The target is the flagellar biosynthesis protein FlgN from Enterobacterales.

Target sequence: MSSAAERVKILLRDLKQDTQHYDSLRVLLLAQRDAMIECNGEKTEEIGRELLDIYQQLHSSAQRRSATLSAFKLATDATGIQSLLPRLPPPVREQADSWWRSLELRASECQQLNERNGMLLNNQVEMLDSLINNRPEDYLYQR

Starting binder: MDKEIEKMLEKLDKKAKKLIKKAEKSGKEEKKLYEMALQNAIIDVLLKAGIDADKLNEVIKFIKNGDVKKAMKKIKELLK

Folding the sequences together gives this model.
Amino acid sequence: MSSAAERVKILLRDLKQDTQHYDSLRVLLLAQRDAMIECNGEKTEEIGRELLDIYQQLHSSAQRRSATLSAFKLATDATGIQSLLPRLPPPVREQADSWWRSLELRASECQQLNERNGMLLNNQVEMLDSLINNRPEDYLYQR
Amino acid sequence: MDKEIEKMLEKLDKKAKKLIKKAEKSGKEEKKLYEMALQNAIIDVLLKAGIDADKLNEVIKFIKNGDVKKAMKKIKELLK
Repeated sequence: MSSAAERVKILLRDLKQDTQHYDSLRVLLLAQRDAMIECNGEKTEEIGRELLDIYQQLHSSAQRRSATLSAFKLATDATGIQSLLPRLPPPVREQADSWWRSLELRASECQQLNERNGMLLNNQVEMLDSLINNRPEDYLYQR
Repeated sequence: MDKEIEKMLEKLDKKAKKLIKKAEKSGKEEKKLYEMALQNAIIDVLLKAGIDADKLNEVIKFIKNGDVKKAMKKIKELLK
């Protein structure tokens, strides 16, 4: 039974799960920063793999969401979600809207946290580049 | 594809070429730093672009397997 009701039910489950996944992603991004500051490359890499596992779950959820929006003949992005929500019964609509707004906020937070981690890595790369570029052999290969 | 995302992917491509080249010339410990920096840059684009379910799945798969070059090749295909 691939009814409209069943598709909406799966969408709601996925929105709830995605909120929880972003919370875990946030925790991992903070822990990865701590590992970078401690110069613990093994832990930094391990946390990176955990981040990618959570990202895979978010990606699978986005695939199902896109298919549901397409089945309703809607855009497969935020515009499509905003078009779908008003069609839902009021208590379901309010919950879905709350989860969707929460997802957008959490995604932005994770985006910022990953950028901060990237700046730390860039500083480490620049430091390494400086050490390499001061060796005679390295003058032949531009930085 | 969104024009802003295309700009990010072009910047990523330039950064990736430099980091891959440096990693190939480096010892084991130095190589790991360059590869982590590239992984972070790819994740940054994924986070900012939002997830296009059909197009990004293989990029994530290649990164998880540590195959950064294949991940970048797939990203370049998305720019087309």

All structures and binding outcomes here are computer predictions, not measurements.

Round 1 applies Lys25Phe + Tyr34Gln to the starting binder, the initial reference. Lys25, in helix 1, has no stable contact with FlgN, while Tyr34, in helix 2, lies against target Val125 and Leu128 and hydrogen-bonds to target Asp129. The variant is predicted to bind more weakly and is dropped. It cannot be placed reliably on the target. Losing the aromatic ring is a plausible cause, but the two mutations are not separated.

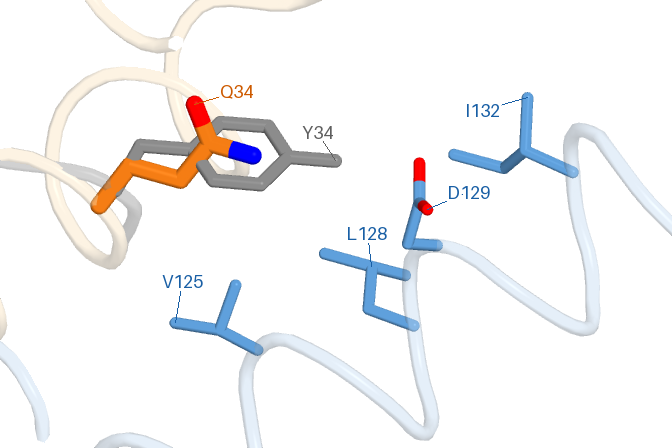
Tyr34Gln, with the old side chain in gray, the new one in orange, and target Val125, Leu128, Asp129 and Ile132 in blue. In every panel, a dashed line is a polar contact in that particular model; only those that persist from model to model count as bonds in the text.

Round 2 tests Lys32Glu in helix 2, where the lysine forms a salt bridge with target Glu45. The modelled interaction gets much weaker, and the reference stands. No dependable binding mode emerges, probably because the charge reversal turns attraction into repulsion.

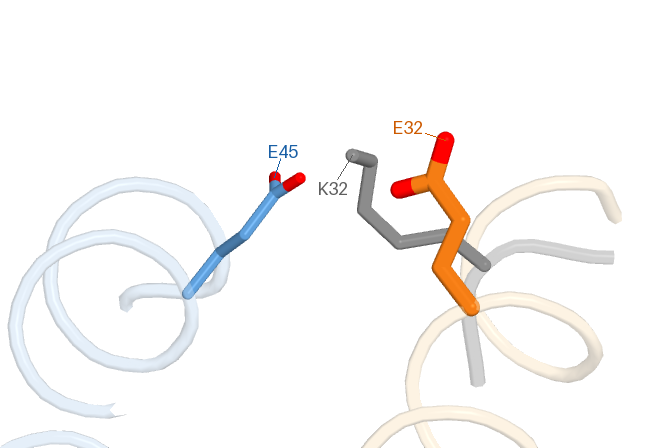
Lys32Glu beside target Glu45, with the variant superimposed on the earlier design's pose.

Round 3 makes Leu56Phe + Ile63Met in helix 3. Leu56 only grazes target His59, and Ile63 rests on target Leu52. This design is predicted to bind far more tightly and becomes the reference. Met63 stays on that leucine, Phe56 finds no consistent partner, and binder Lys32 gains contact with target Gly41. Flexible, unbranched methionine may fit the leucine better, or phenylalanine may adjust the binder's own packing; neither can be credited alone.

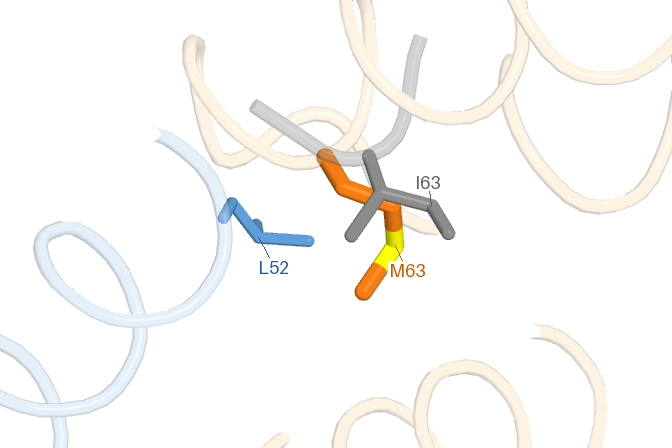
Ile63Met beside target Leu52.

Round 4 combines Met63Val + Lys64Ala in helix 3. Both original residues touch target Leu52, and Lys64 also forms a salt bridge to target Asp53 and a hydrogen bond to target Gln56. The pair is predicted to be strongly deleterious and is discarded. Val63 still meets the leucine, but Ala64 loses the polar links and merely brushes target Arg49 and Leu52. Shortening both neighbors probably leaves this patch poorly covered.

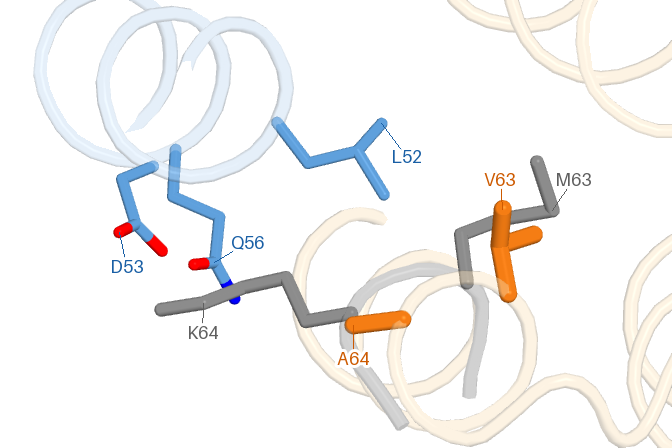
Met63Val + Lys64Ala with target Leu52, Asp53 and Gln56.

Round 5 introduces Leu46Ala + Ala53Arg. In the reference, Leu46 of helix 2 lightly touches target Leu52 and Tyr55, and Ala53 of helix 3 just reaches target His59. Predicted binding is much weaker, so neither mutation is kept. The complex is too uncertain to read contacts from. A cavity left by leucine or crowding by arginine could be responsible.

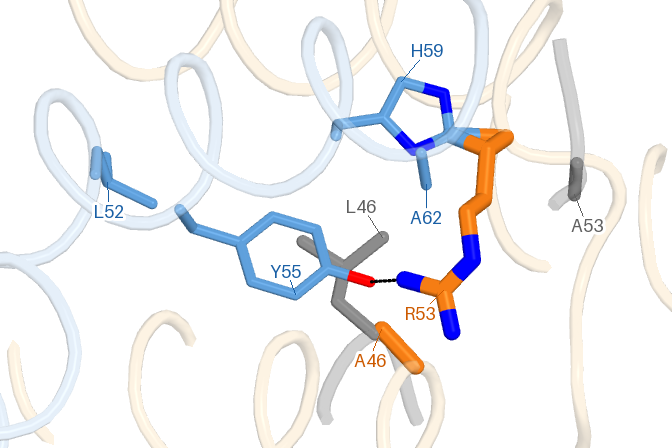
Leu46Ala + Ala53Arg with target Leu52, Tyr55, His59 and Ala62.

Round 6 tries Lys32Arg in helix 2, where the lysine now sits against target Gly41. The modelled interaction gets stronger, and the mutation joins the reference. Arg32 lies across target Gly41, Glu42 and Glu45, forming a salt bridge with the last. Its longer reach and broad charged group seem suited to this acidic patch, consistent with the penalty for glutamate in round 2.

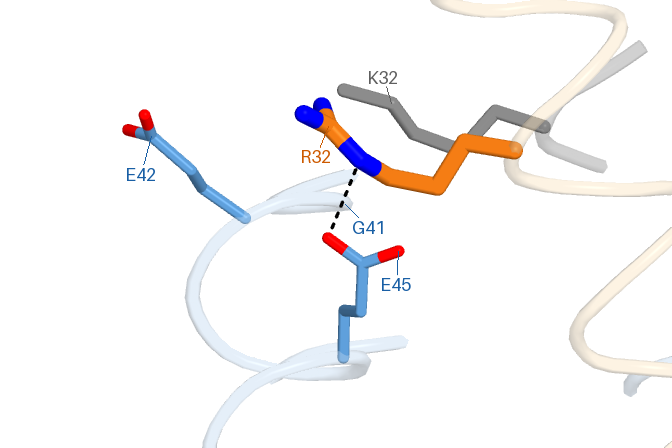
Lys32Arg with target Gly41, Glu42 and Glu45.

Round 7 makes Ile51Leu in the loop between binder helices 2 and 3, where isoleucine has a backbone hydrogen bond with target His59. The mutation is predicted to be beneficial and is carried forward. Leu51 keeps that bond. Elsewhere, binder Asp44 gains a hydrogen bond to target Asn114 and sits clear of the like-charged target Glu115, while binder Met36 leaves target Thr44 and binder Asn40 loses its bond to the Asn114 backbone. Removing a branch next to the backbone may let the loop settle differently.

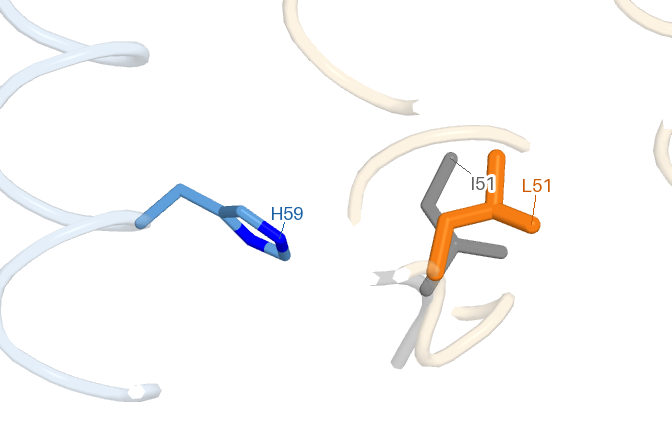
Ile51Leu beside target His59.

Round 8 changes the same loop residue, backbone-bonded to target His59, with Leu51Asp. The variant is predicted to bind more tightly and takes over as the reference. Asp51 loses that bond and lies near target Asp77, a like charge. Binder Met36 returns to target Thr44 and binder Asn40 gains a backbone hydrogen bond with target Asn114. However, binder Asp44 loses its bond to that asparagine, binder Ile43 and Phe56 come off target Tyr55, and binder Glu35 approaches target Glu45. These contacts do not explain the gain.

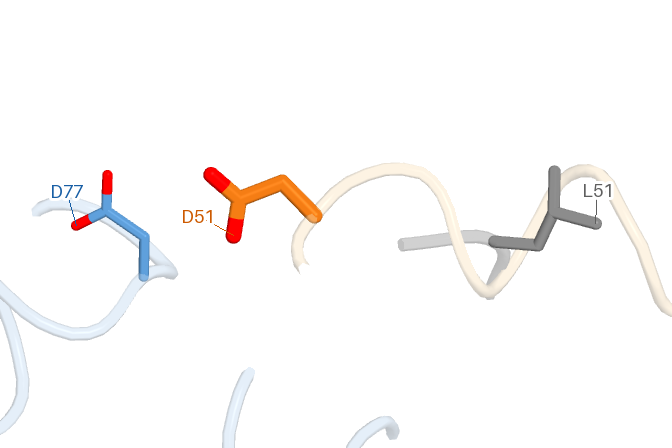
Leu51Asp beside target Asp77, with the old binder superimposed on the new pose.

Round 9 tests Ala53Glu in helix 3, where alanine skims target Tyr55 and His59. The modelled interaction weakens sharply, and alanine stays. Glu53 makes only marginal contact with the histidine. Binder Leu46 loses both its packing and its backbone hydrogen bond with target Tyr55, although binder Ile43 now reaches that ring. A larger, charged residue may disturb the fit here, which would also agree with round 5.

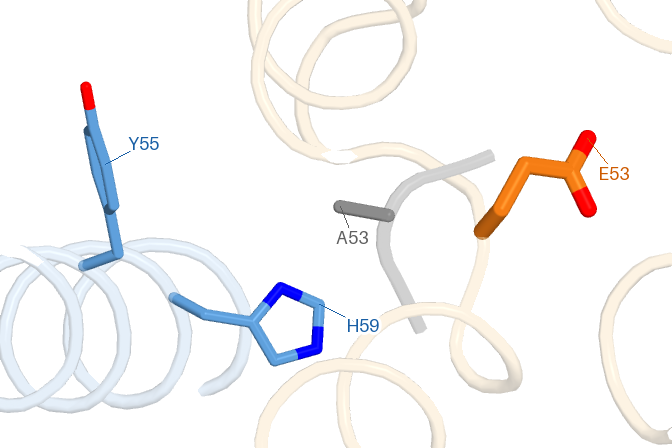
Ala53Glu with target Tyr55 and His59.

Round 10 introduces Lys48Tyr in helix 2. The lysine lies along target Gln111 and pairs with the charge of target Glu115. This variant is predicted to bind far more weakly and is set aside. Tyr48 hardly reaches the glutamine, and the lost salt bridge is the likely cost. New links from binder Asp51 to target Arg65 and from binder Ala53 to target His59 do not make up for it.

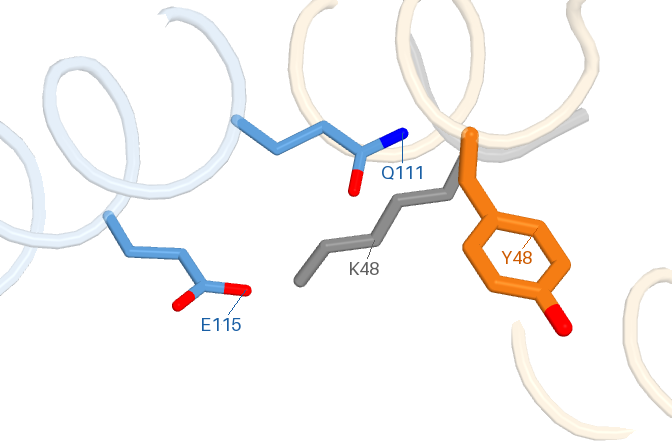
Lys48Tyr with target Gln111 and Glu115.

Round 11 makes Asn57Asp in helix 3, at a residue hydrogen-bonded to target His59. The mutation is predicted to be neutral, leaving the reference unchanged. Asp57 preserves the bond, suggesting that either similarly sized acceptor serves the histidine.

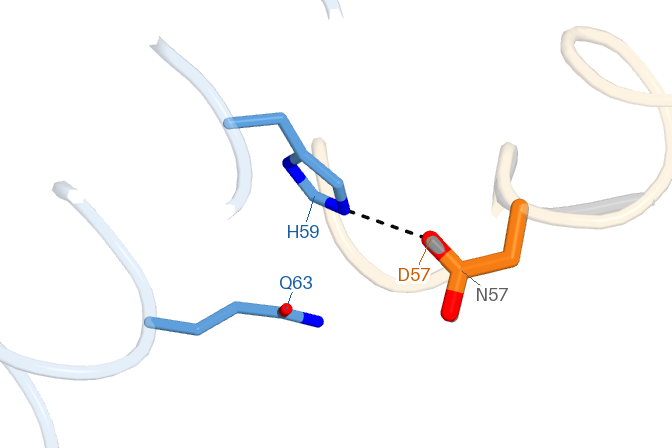
Asn57Asp with target His59 and Gln63.

Round 12 tries Tyr34Thr in helix 2, where the ring covers target Val125 and Leu128 and the hydroxyl bonds to target Asp129. Predicted binding falls steeply, so tyrosine is retained. Thr34 manages only a glancing contact with the valine, and binder Glu30 ends up near the like-charged target Asp129. Threonine has a hydroxyl but apparently lacks the necessary reach and surface. This supports the suspicion that losing the ring matters in round 1.

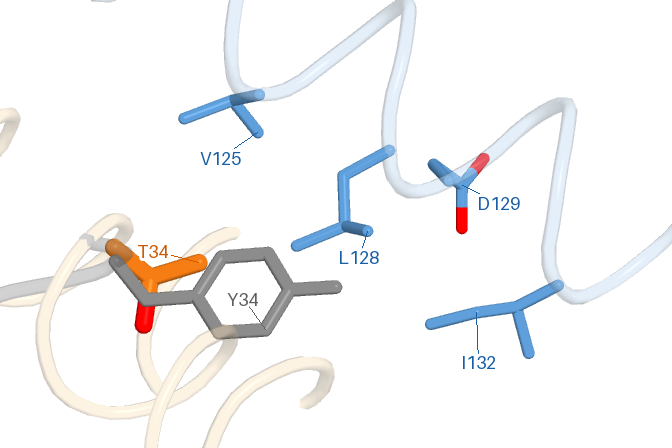
Tyr34Thr with target Val125, Leu128, Asp129 and Ile132.

Round 13 tests Met63Glu in helix 3, where methionine leans on target Leu52. The mutation is predicted to be deleterious and is not adopted. Glu63 still touches the leucine, and binder Gln39, Ile43 and Asn57 gain packing against target Gly48, Leu51 and His59, respectively. The cost of holding a carboxylate against a hydrophobic side chain probably outweighs these additions.

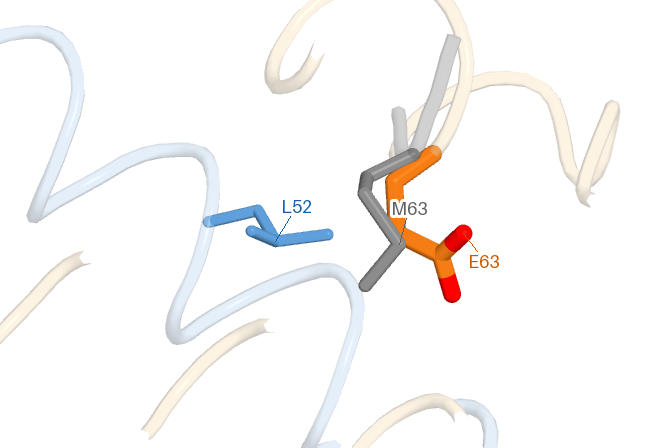
Met63Glu beside target Leu52.

Round 14 makes Lys64Arg in helix 3. On the target, this lysine touches Leu52 and Gln56, hydrogen-bonds to the latter and forms a salt bridge with Asp53. The modelled interaction is essentially unchanged, and the reference keeps lysine. Arg64 retains the packing and the salt bridge without the hydrogen bond, so that bond appears dispensable when the rest remains.

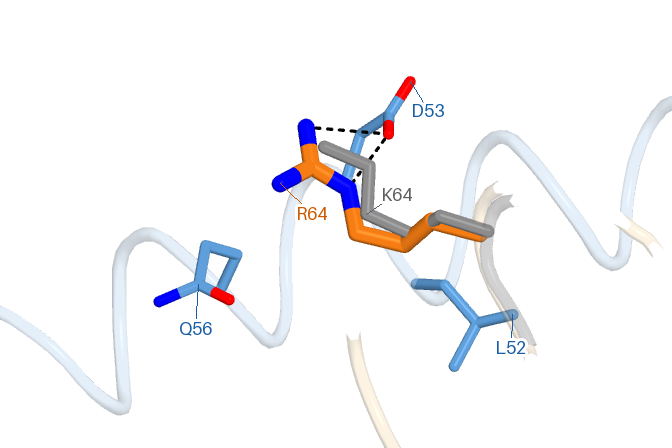
Lys64Arg with target Leu52, Asp53 and Gln56.

Round 15 introduces Ile43Val in helix 2, where isoleucine contacts target Leu52. The variant is predicted to bind about as tightly as the reference and is not carried forward. Val43 meets target Asn114 instead, and one contact may simply offset the other.

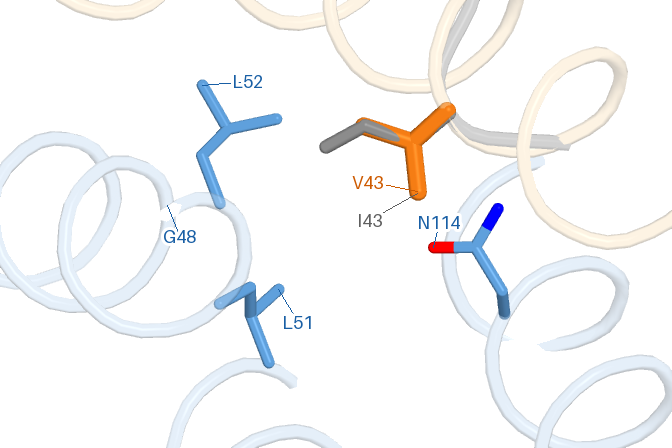
Ile43Val with target Gly48, Leu51, Leu52 and Asn114.

Round 16 tries Lys64Asn, replacing the helix 3 lysine that engages target Leu52, Asp53 and Gln56. The predicted effect is neutral, and lysine stays. Asn64 keeps only the hydrogen bond to the glutamine, while binder Asn57 gains one to target Gln63. The salt bridge thus seems dispensable too. Every tolerated residue here keeps some polar link, which alanine lacks in round 4, although Val63 may account for that loss.

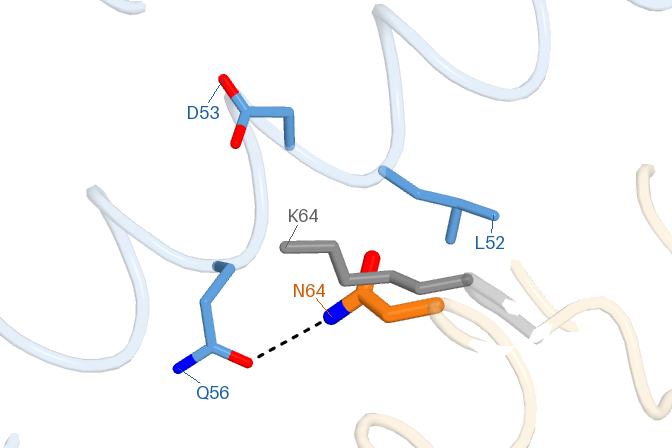
Lys64Asn with target Leu52, Asp53 and Gln56.

The best design is the reference from round 8, carrying Lys32Arg + Ile51Asp + Leu56Phe + Ile63Met. It is predicted to bind far more tightly than the start, and its interface is modelled with confidence.

Final binder: MDKEIEKMLEKLDKKAKKLIKKAEKSGKEEKRLYEMALQNAIIDVLLKAGDDADKFNEVIKFMKNGDVKKAMKKIKELLK

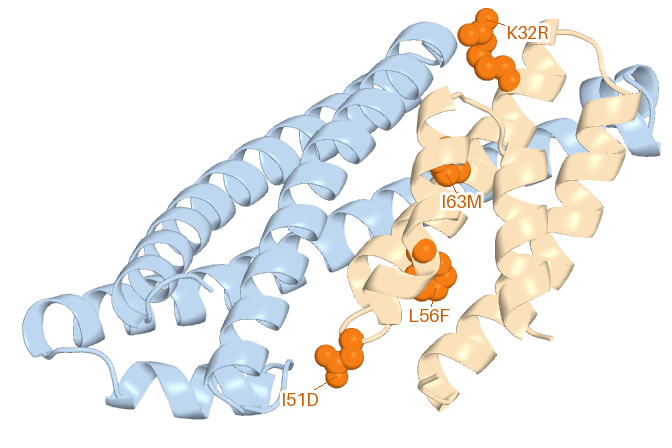
The whole final complex, with FlgN in pale blue, the binder in pale orange and the side chains that differ from the start as orange spheres.

The predictions favor a binder whose helix 2 carries most of the interface. They call for tyrosine at 34, facing target Val125, Leu128 and Asp129, and for positive charges at 32 and 48, facing target Glu45 and Glu115, with arginine preferred at 32. Position 43 accepts isoleucine or valine. Binder Leu33, Met36, Asn40 and Leu47, along with Lys15 and Lys22 in helix 1, also contact the target but remain untested, and Leu46 is changed only in a pair.

In the binder's loop, the predictions prefer aspartate at 51 to leucine, and leucine to isoleucine, for unclear reasons. In helix 3 they favor methionine at 63 against target Leu52, together with Phe56, and a small residue at 53. Position 57 takes asparagine or aspartate opposite target His59, and 64 takes lysine, arginine or asparagine. Predicted binding suffers from glutamate at 32, 53 or 63, from losing the ring at 34, from tyrosine at 48, from Leu46Ala + Ala53Arg, and from shortening 63 and 64 together.